Scientist: Our target is a DUF4911 domain-containing protein from Desulfonatronum, possibly just one domain of it. Its sequence is: MSESNTGRGPRWSSRIYLRVDPGDIAVMKFFLEACDNLAFLSTISPHTAVARLVFAPDQEIEVRRFLHAVALETPWTEVWSCRGNEP

The starting antibody Fv is: VH: QVQLVESGGGVVQPGRSLRLSCAASGFTVSDYNMHWVRQAPGKGLEWVALINYYRGTKYYADSVKGRFTISRDNSKNTVYLQVNTLRAEDTALYYCAREGGDDDYYYDGALGYWGQGTLVTVSS VL: QSVLTQPPSVSAAPGQMVTISCSGSSSDPDLLGMSWYQHLPGTAPKLLIYDDDKRPSGIPDRFSGSKSGTSVTLGITGLQTGDEADYYCGTFDLDNPRQVFGGGTKLTVL

This is the structural model for those sequences.
């Protein structure tokens, strides 16, 4: 997983913004930890139901497969997404 | 280098339709969120629509929902805005914009690249 | 309707400094960081600032962004006659996916 955040976003990371009930975020993180560093999930603020998933652009198919696989246990709605930059 | 060139504007009567085009070069349009933003005479910028890179999910301003359709043709590297049932208030310079900017300083939601715009005038 | 409020105009002499405020946006957790755009008549808008205070490559450091409470500010120092333009703040609303722009500020360099 690439990460660079000293005043800059990751240069080539993709992002998916999800609406997930706050109680389910930890469960989604638990499932994600079993996926061999596929992506990084964080909340946007402690009071919002919006989480952000950060991952390498070439992992997008697997990340989206993961989201569909966990949808019954941690229901989510994709709010918005953007593709990372690649050289 | 990234370049966006809009076309297809013109003078039309109310109730008519136009198709605006945004030809892109220097990047692949299907990899990015693409937007249309317009500016009516004497007014500020107004967001119109976006097409998300993933599966082409589309979002519209309330003022155009049901009348305008954003789309893309990846084989021509082009984004379209079909503007139907035009009204006088749709008179504007229509810009195409790409999300993201410089590779080192990208921020989600920022419109880093813009075309020069294409003018739509709705008059009777 | 716009939720971002800007003054309609500002002015200053060459070499001086101005600030342009944008208010009403940044305490909503579903809005992303603020961007600023310069719009010179007859040209495409140009991104000056993103994520409240960051500059894209090629934007001189006399353009700056800052945030205080619910207000975000564009600062321009060393004003030049070429800075005369309309300036817009903008952000992205995650709750209702869309760009939101302020009404714009006309900068006059006297």

Where does it sit?

Colleague: Against target strands carrying Tyr17, Trp80 and Ser81, nearby loops, and the helical residues Glu60 and Arg64. Numbering is sequential along each chain. All structures and binding effects here are computed, and none has been tested experimentally.

Scientist: The first trial puts histidine in place of Asn33, tryptophan in place of Tyr59 and tyrosine in place of Asp108, all heavy-chain. What happens?

Colleague: Asn33 hydrogen-bonds to the backbone of target Ser81, and Tyr59 grazes target Val79. Asp108 forms a salt bridge with target Arg15, hydrogen-bonds to target Tyr17 and rests against target Cys82. The combination is predicted to be damaging. No reliable pose emerges, so lost polar contacts are only a possible cause.

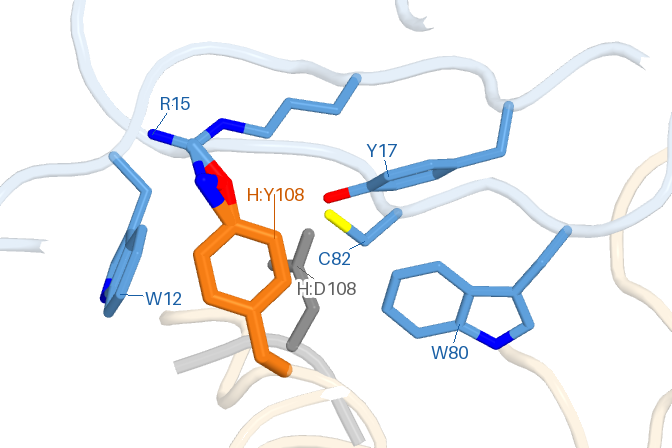
Tyrosine (orange) in place of heavy-chain Asp108 (gray), with target residues including Arg15 and Tyr17 in blue. In every panel, a dashed line is a polar contact in that particular model; the text goes by what most predictions agree on, which may be fewer bonds.

Scientist: What about glutamine in place of heavy-chain Tyr54, with tryptophan in place of heavy-chain Asp108?

Colleague: Tyr54 lies against target Arg64, while Asp108 pairs with target Arg15. This is predicted to be severely damaging, and the antibody's placement becomes uncertain. Trading a small acid for a bulky ring may hurt, but neither mutation is isolated.

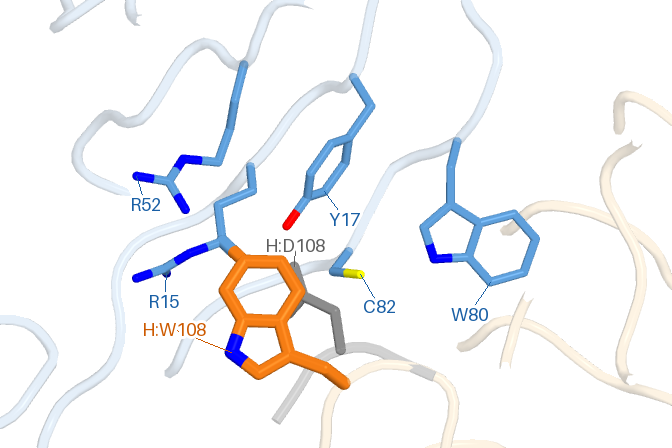
Tryptophan in place of heavy-chain Asp108, with target Arg15, Tyr17 and Trp80.

Scientist: And phenylalanine in place of heavy-chain Tyr54, with threonine in place of heavy-chain Tyr59?

Colleague: These tyrosines meet target Arg64 and, faintly, Val79, respectively. The pair is predicted to be tolerated, leaving the starting design as the incumbent. Phe54 contacts target Glu60 and Arg64, suggesting the ring suffices without its hydroxyl. Thr59 makes no lasting contact, and light-chain Leu94 loses target Trp80.

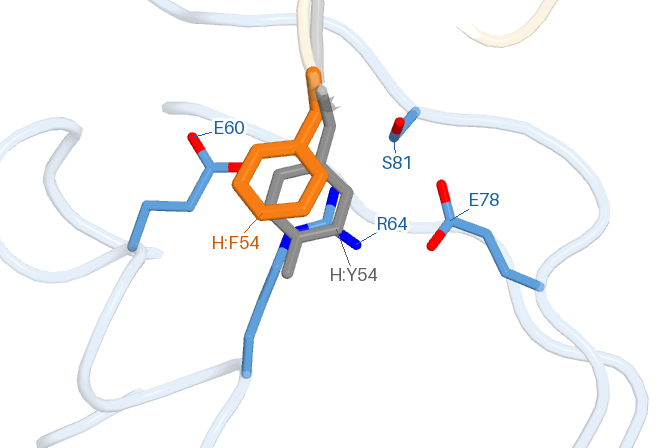
Phenylalanine in place of heavy-chain Tyr54, with target Glu60 and Arg64.

Scientist: Next comes glutamate in place of heavy-chain Tyr105, with serine in place of heavy-chain Gly109.

Colleague: Tyr105 leans on target Arg8, and Gly109 has no regular partner. The change is predicted to be advantageous, so both mutations enter the incumbent. Glu105 only brushes target Ser13 and Arg15, but Ser109 hydrogen-bonds to target Trp80. Heavy-chain Asp108 gains a salt bridge with target Arg52 while losing its packing against target Tyr17 and Cys82. The new hydrogen bond may help, as may negative charge near arginines.

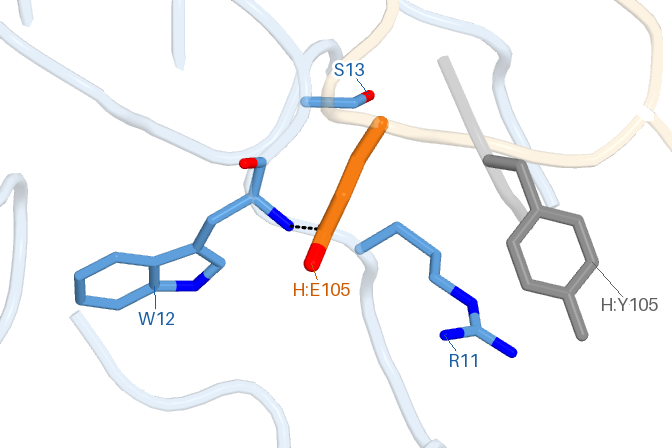
Glutamate in place of heavy-chain Tyr105, with target Arg11, Trp12 and Ser13, the old binder overlaid on the new pose.

Scientist: How does threonine in place of heavy-chain Asn52 fare, with tyrosine in place of heavy-chain Ser109?

Colleague: Asn52 rests on target Trp80 and hydrogen-bonds to target Ser81's backbone and side chain; Ser109 bonds to that same tryptophan. Replacing them is predicted to be very damaging. Both newcomers merely skim Trp80, and contacts gained elsewhere apparently cannot offset the missing hydrogen bonds.

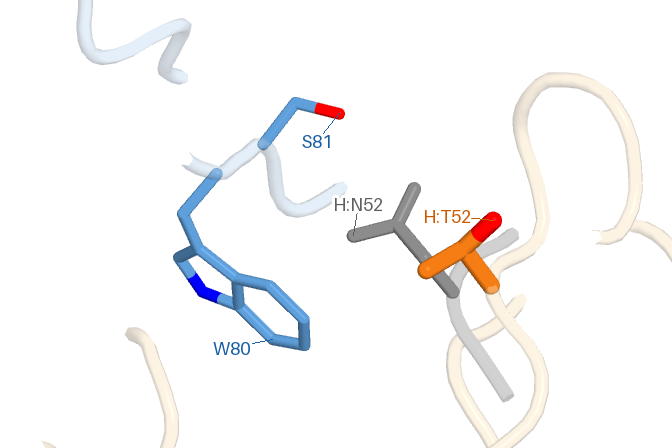
Threonine in place of heavy-chain Asn52, with target Trp80 and Ser81.

Scientist: What of proline in place of heavy-chain Asn33, alone?

Colleague: In the incumbent, Asn33 sits against target Trp80 and bonds to target Ser81's backbone. Proline is predicted to be severely damaging, with no dependable pose. It lacks the side-chain amide and constrains the backbone, and either could be responsible.

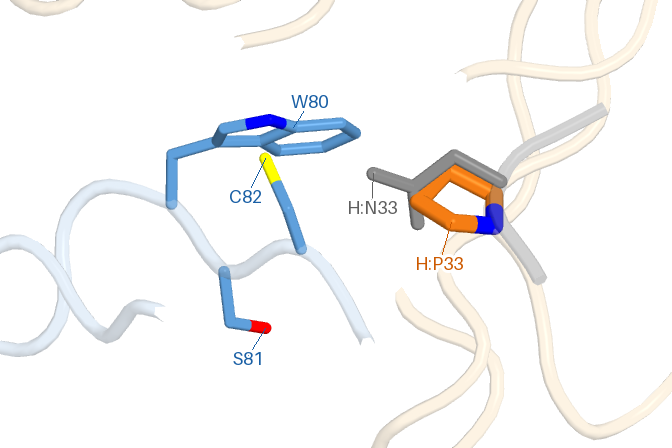
Proline in place of heavy-chain Asn33, with target Trp80, Ser81 and Cys82.

Scientist: Another trial has leucine in place of heavy-chain Asp31 and serine in place of heavy-chain Glu105.

Colleague: Asp31 lies along target Arg83 in a salt bridge, and Glu105 grazes target Ser13 and Arg15. These mutations are predicted to be tolerated, and the incumbent stays. Leu31 keeps the packing against Arg83, while Ser105 has no steady partner. Neither charge seems essential.

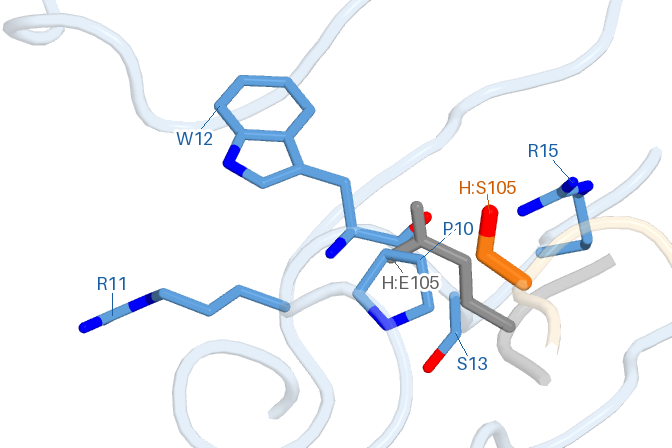
Serine in place of heavy-chain Glu105, with target Trp12, Ser13 and Arg15.

Scientist: And isoleucine in place of heavy-chain Ser109?

Colleague: The serine hydrogen-bonds to target Trp80. Isoleucine is predicted to be highly damaging. It scarcely meets that ring, light-chain Leu94 loses its contact there, and some polar contacts elsewhere disappear. With the earlier tyrosine, this suggests the position needs a side chain both small and polar.

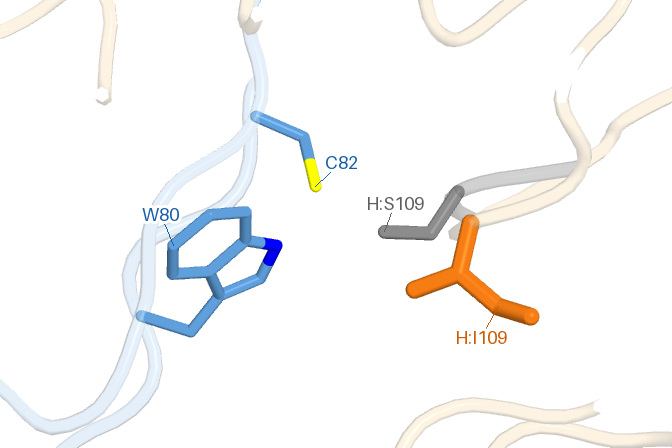
Isoleucine in place of heavy-chain Ser109, with target Trp80 and Cys82.

Scientist: Now take threonine in place of heavy-chain Tyr54, tryptophan in place of heavy-chain Glu105 and serine in place of light-chain Asp30.

Colleague: Tyr54 contacts target Arg64, Glu105 brushes target Ser13 and Arg15, and Asp30 hydrogen-bonds to target Thr48. Together the mutations are predicted to be very damaging. Trp105 settles against target Pro10, but Thr54 and Ser30 make only glancing contacts. Losing the ring at position 54 may contribute, though the effects cannot be separated.

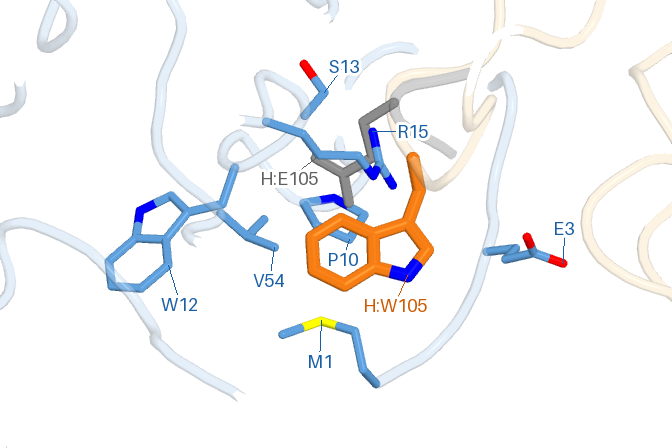
Tryptophan in place of heavy-chain Glu105, with target Pro10, Trp12 and Arg15.

Scientist: What follows from asparagine in place of both Tyr53 and Glu99, plus tyrosine in place of Glu105, all heavy-chain?

Colleague: Tyr53 hydrogen-bonds to target Glu60 and Arg64 and covers target Ser81 through Arg83. Glu99 skims target Trp80 and Cys82, as Glu105 does target Ser13 and Arg15. This set is predicted to be damaging. The pose shifts: Asn53 bonds to target Arg83's backbone, Asn99 lacks a partner, and Tyr105 grazes target Trp12. Heavy-chain Tyr54 takes over bonding to Glu60 and Arg64, but probably cannot replace its neighbor's broad packing.

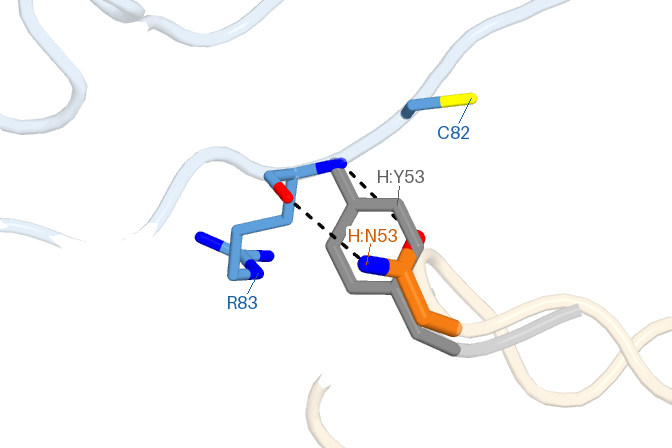
Asparagine in place of heavy-chain Tyr53, with target Cys82 and Arg83, the old binder overlaid on the new pose.

Scientist: What about lysine in place of light-chain Leu94?

Colleague: Leu94 nestles against target Tyr17 and Trp80. The mutation is predicted to be severely damaging. There is no trustworthy pose to inspect, but burying a charge against those rings is plausibly costly.

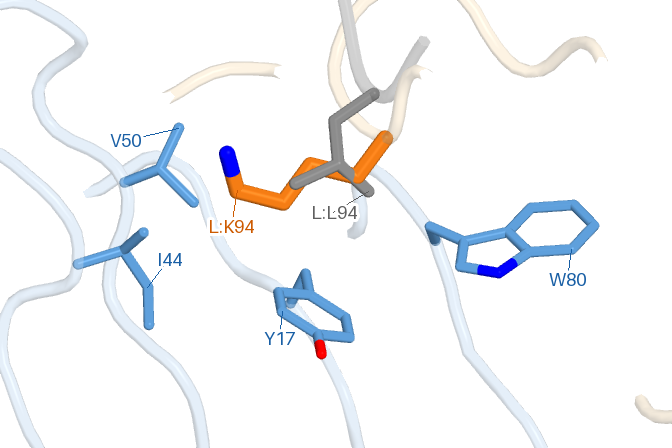
Lysine in place of light-chain Leu94, with target Tyr17, Val50 and Trp80.

Scientist: Consider aspartate in place of heavy-chain Tyr54, glutamate in place of heavy-chain Asp103 and alanine in place of light-chain Pro29.

Colleague: Tyr54 rests on target Arg64, Asp103 brushes target Asn85, and Pro29 currently has no stable contact. The trial is predicted to be damaging. Glu103 stays peripheral and Ala29 unengaged. Asp54 forms a salt bridge with Arg64 but approaches target Glu60 and Glu78, while heavy-chain Arg55 nears target Arg64. Repulsion between like charges may outweigh the new bridge.

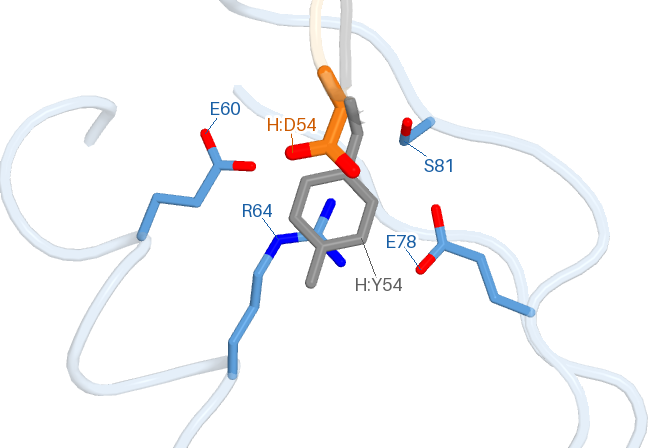
Aspartate in place of heavy-chain Tyr54, with target Glu60, Arg64 and Glu78.

Scientist: And leucine in place of light-chain Asp30?

Colleague: The aspartate hydrogen-bonds to target Thr48. Leucine is predicted to be advantageous and joins the incumbent. It lies against target Val50, although heavy-chain Asp108 loses its bridge to target Arg52. This patch seems to reward nonpolar packing more than that hydrogen bond.

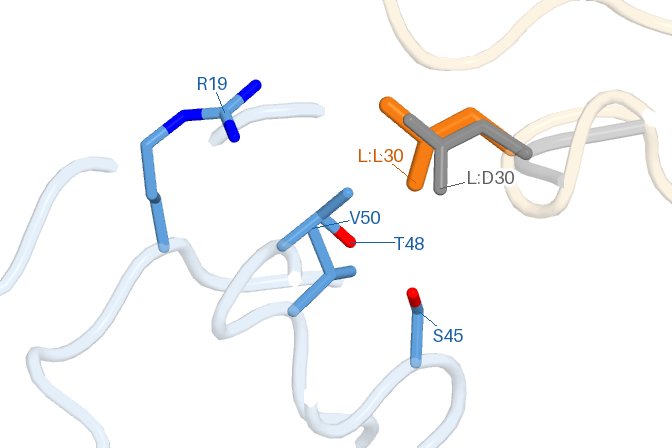
Leucine in place of light-chain Asp30, with target Arg19, Thr48 and Val50.

Scientist: How about serine in place of Arg98, glutamate in place of Asp102 and aspartate in place of Glu105, all heavy-chain?

Colleague: Arg98 and Asp102 graze target Asn85, and Glu105 now skims target Gly9 through Ser13. The combination is predicted to be advantageous, and all three are carried forward. Ser98 has no lasting contact, Glu102 brushes Asn85, and Asp105 just reaches Ser13. These contacts do not explain the gain.

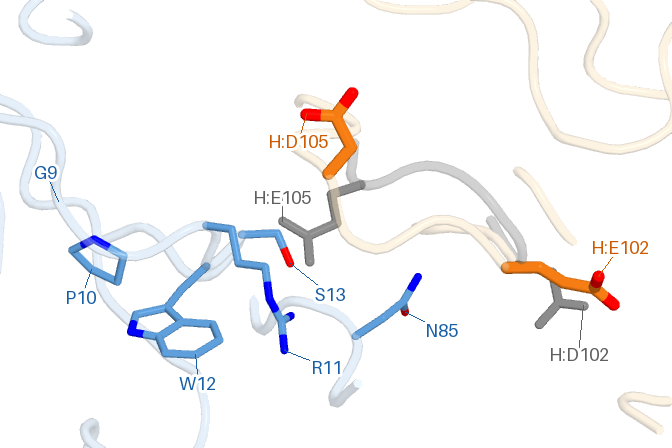
Aspartate in place of heavy-chain Glu105 and glutamate in place of heavy-chain Asp102, with target Gly9 through Ser13 and Asn85.

Scientist: What does isoleucine in place of heavy-chain Asn33 do?

Colleague: Asn33 still meets target Trp80 and bonds to target Ser81's backbone. The mutation is predicted to be highly damaging. Ile33 contacts target Trp80 and Cys82, but the pose moves and heavy-chain Tyr53 loses its bond to target Arg64. As with proline, the amide is gone, suggesting its hydrogen bond helps position the antibody.

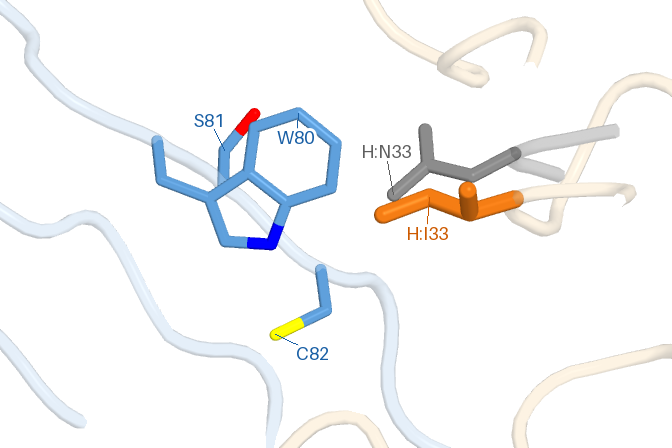
Isoleucine in place of heavy-chain Asn33, with target Trp80, Ser81 and Cys82.

Scientist: Which design comes out best?

Colleague: The one carrying heavy-chain Ser98, Glu102, Asp105 and Ser109 with light-chain Leu30. It is predicted to be far better than the start, with a confidently modeled interface. Its sequence is: VH: QVQLVESGGGVVQPGRSLRLSCAASGFTVSDYNMHWVRQAPGKGLEWVALINYYRGTKYYADSVKGRFTISRDNSKNTVYLQVNTLRAEDTALYYCASEGGEDDDYYDSALGYWGQGTLVTVSS VL: QSVLTQPPSVSAAPGQMVTISCSGSSSDPLLLGMSWYQHLPGTAPKLLIYDDDKRPSGIPDRFSGSKSGTSVTLGITGLQTGDEADYYCGTFDLDNPRQVFGGGTKLTVL

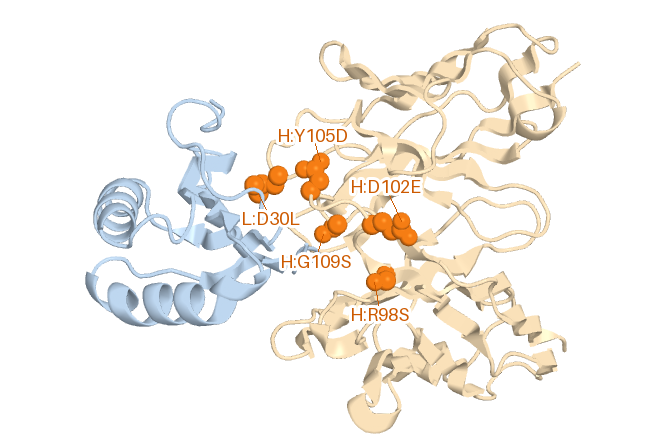
The final complex, with the target pale blue, the binder pale orange and side chains differing from the start as orange spheres.

Scientist: So what does this target want from a binder?

Colleague: The predictions favor surrounding target Trp80 with hydrogen bonds and nonpolar packing. Single mutations give the clearest support: asparagine at heavy-chain 33 for target Ser81's backbone, a small polar serine at heavy-chain 109, leucine at light-chain 94 against target Tyr17 and Trp80, and leucine at light-chain 30 against target Val50.

Less certainly, combined trials favor keeping heavy-chain Asn52 for target Ser81, aromatic rings at heavy-chain 53 and 54 beside the target helix, and heavy-chain Asp108 opposite target Arg15. The predictions discourage bulk at heavy-chain 108 or 109, lysine at light-chain 94, an acid near target Glu60 and Glu78, and giving up the hydrogen bonds to target Ser81 for extra packing.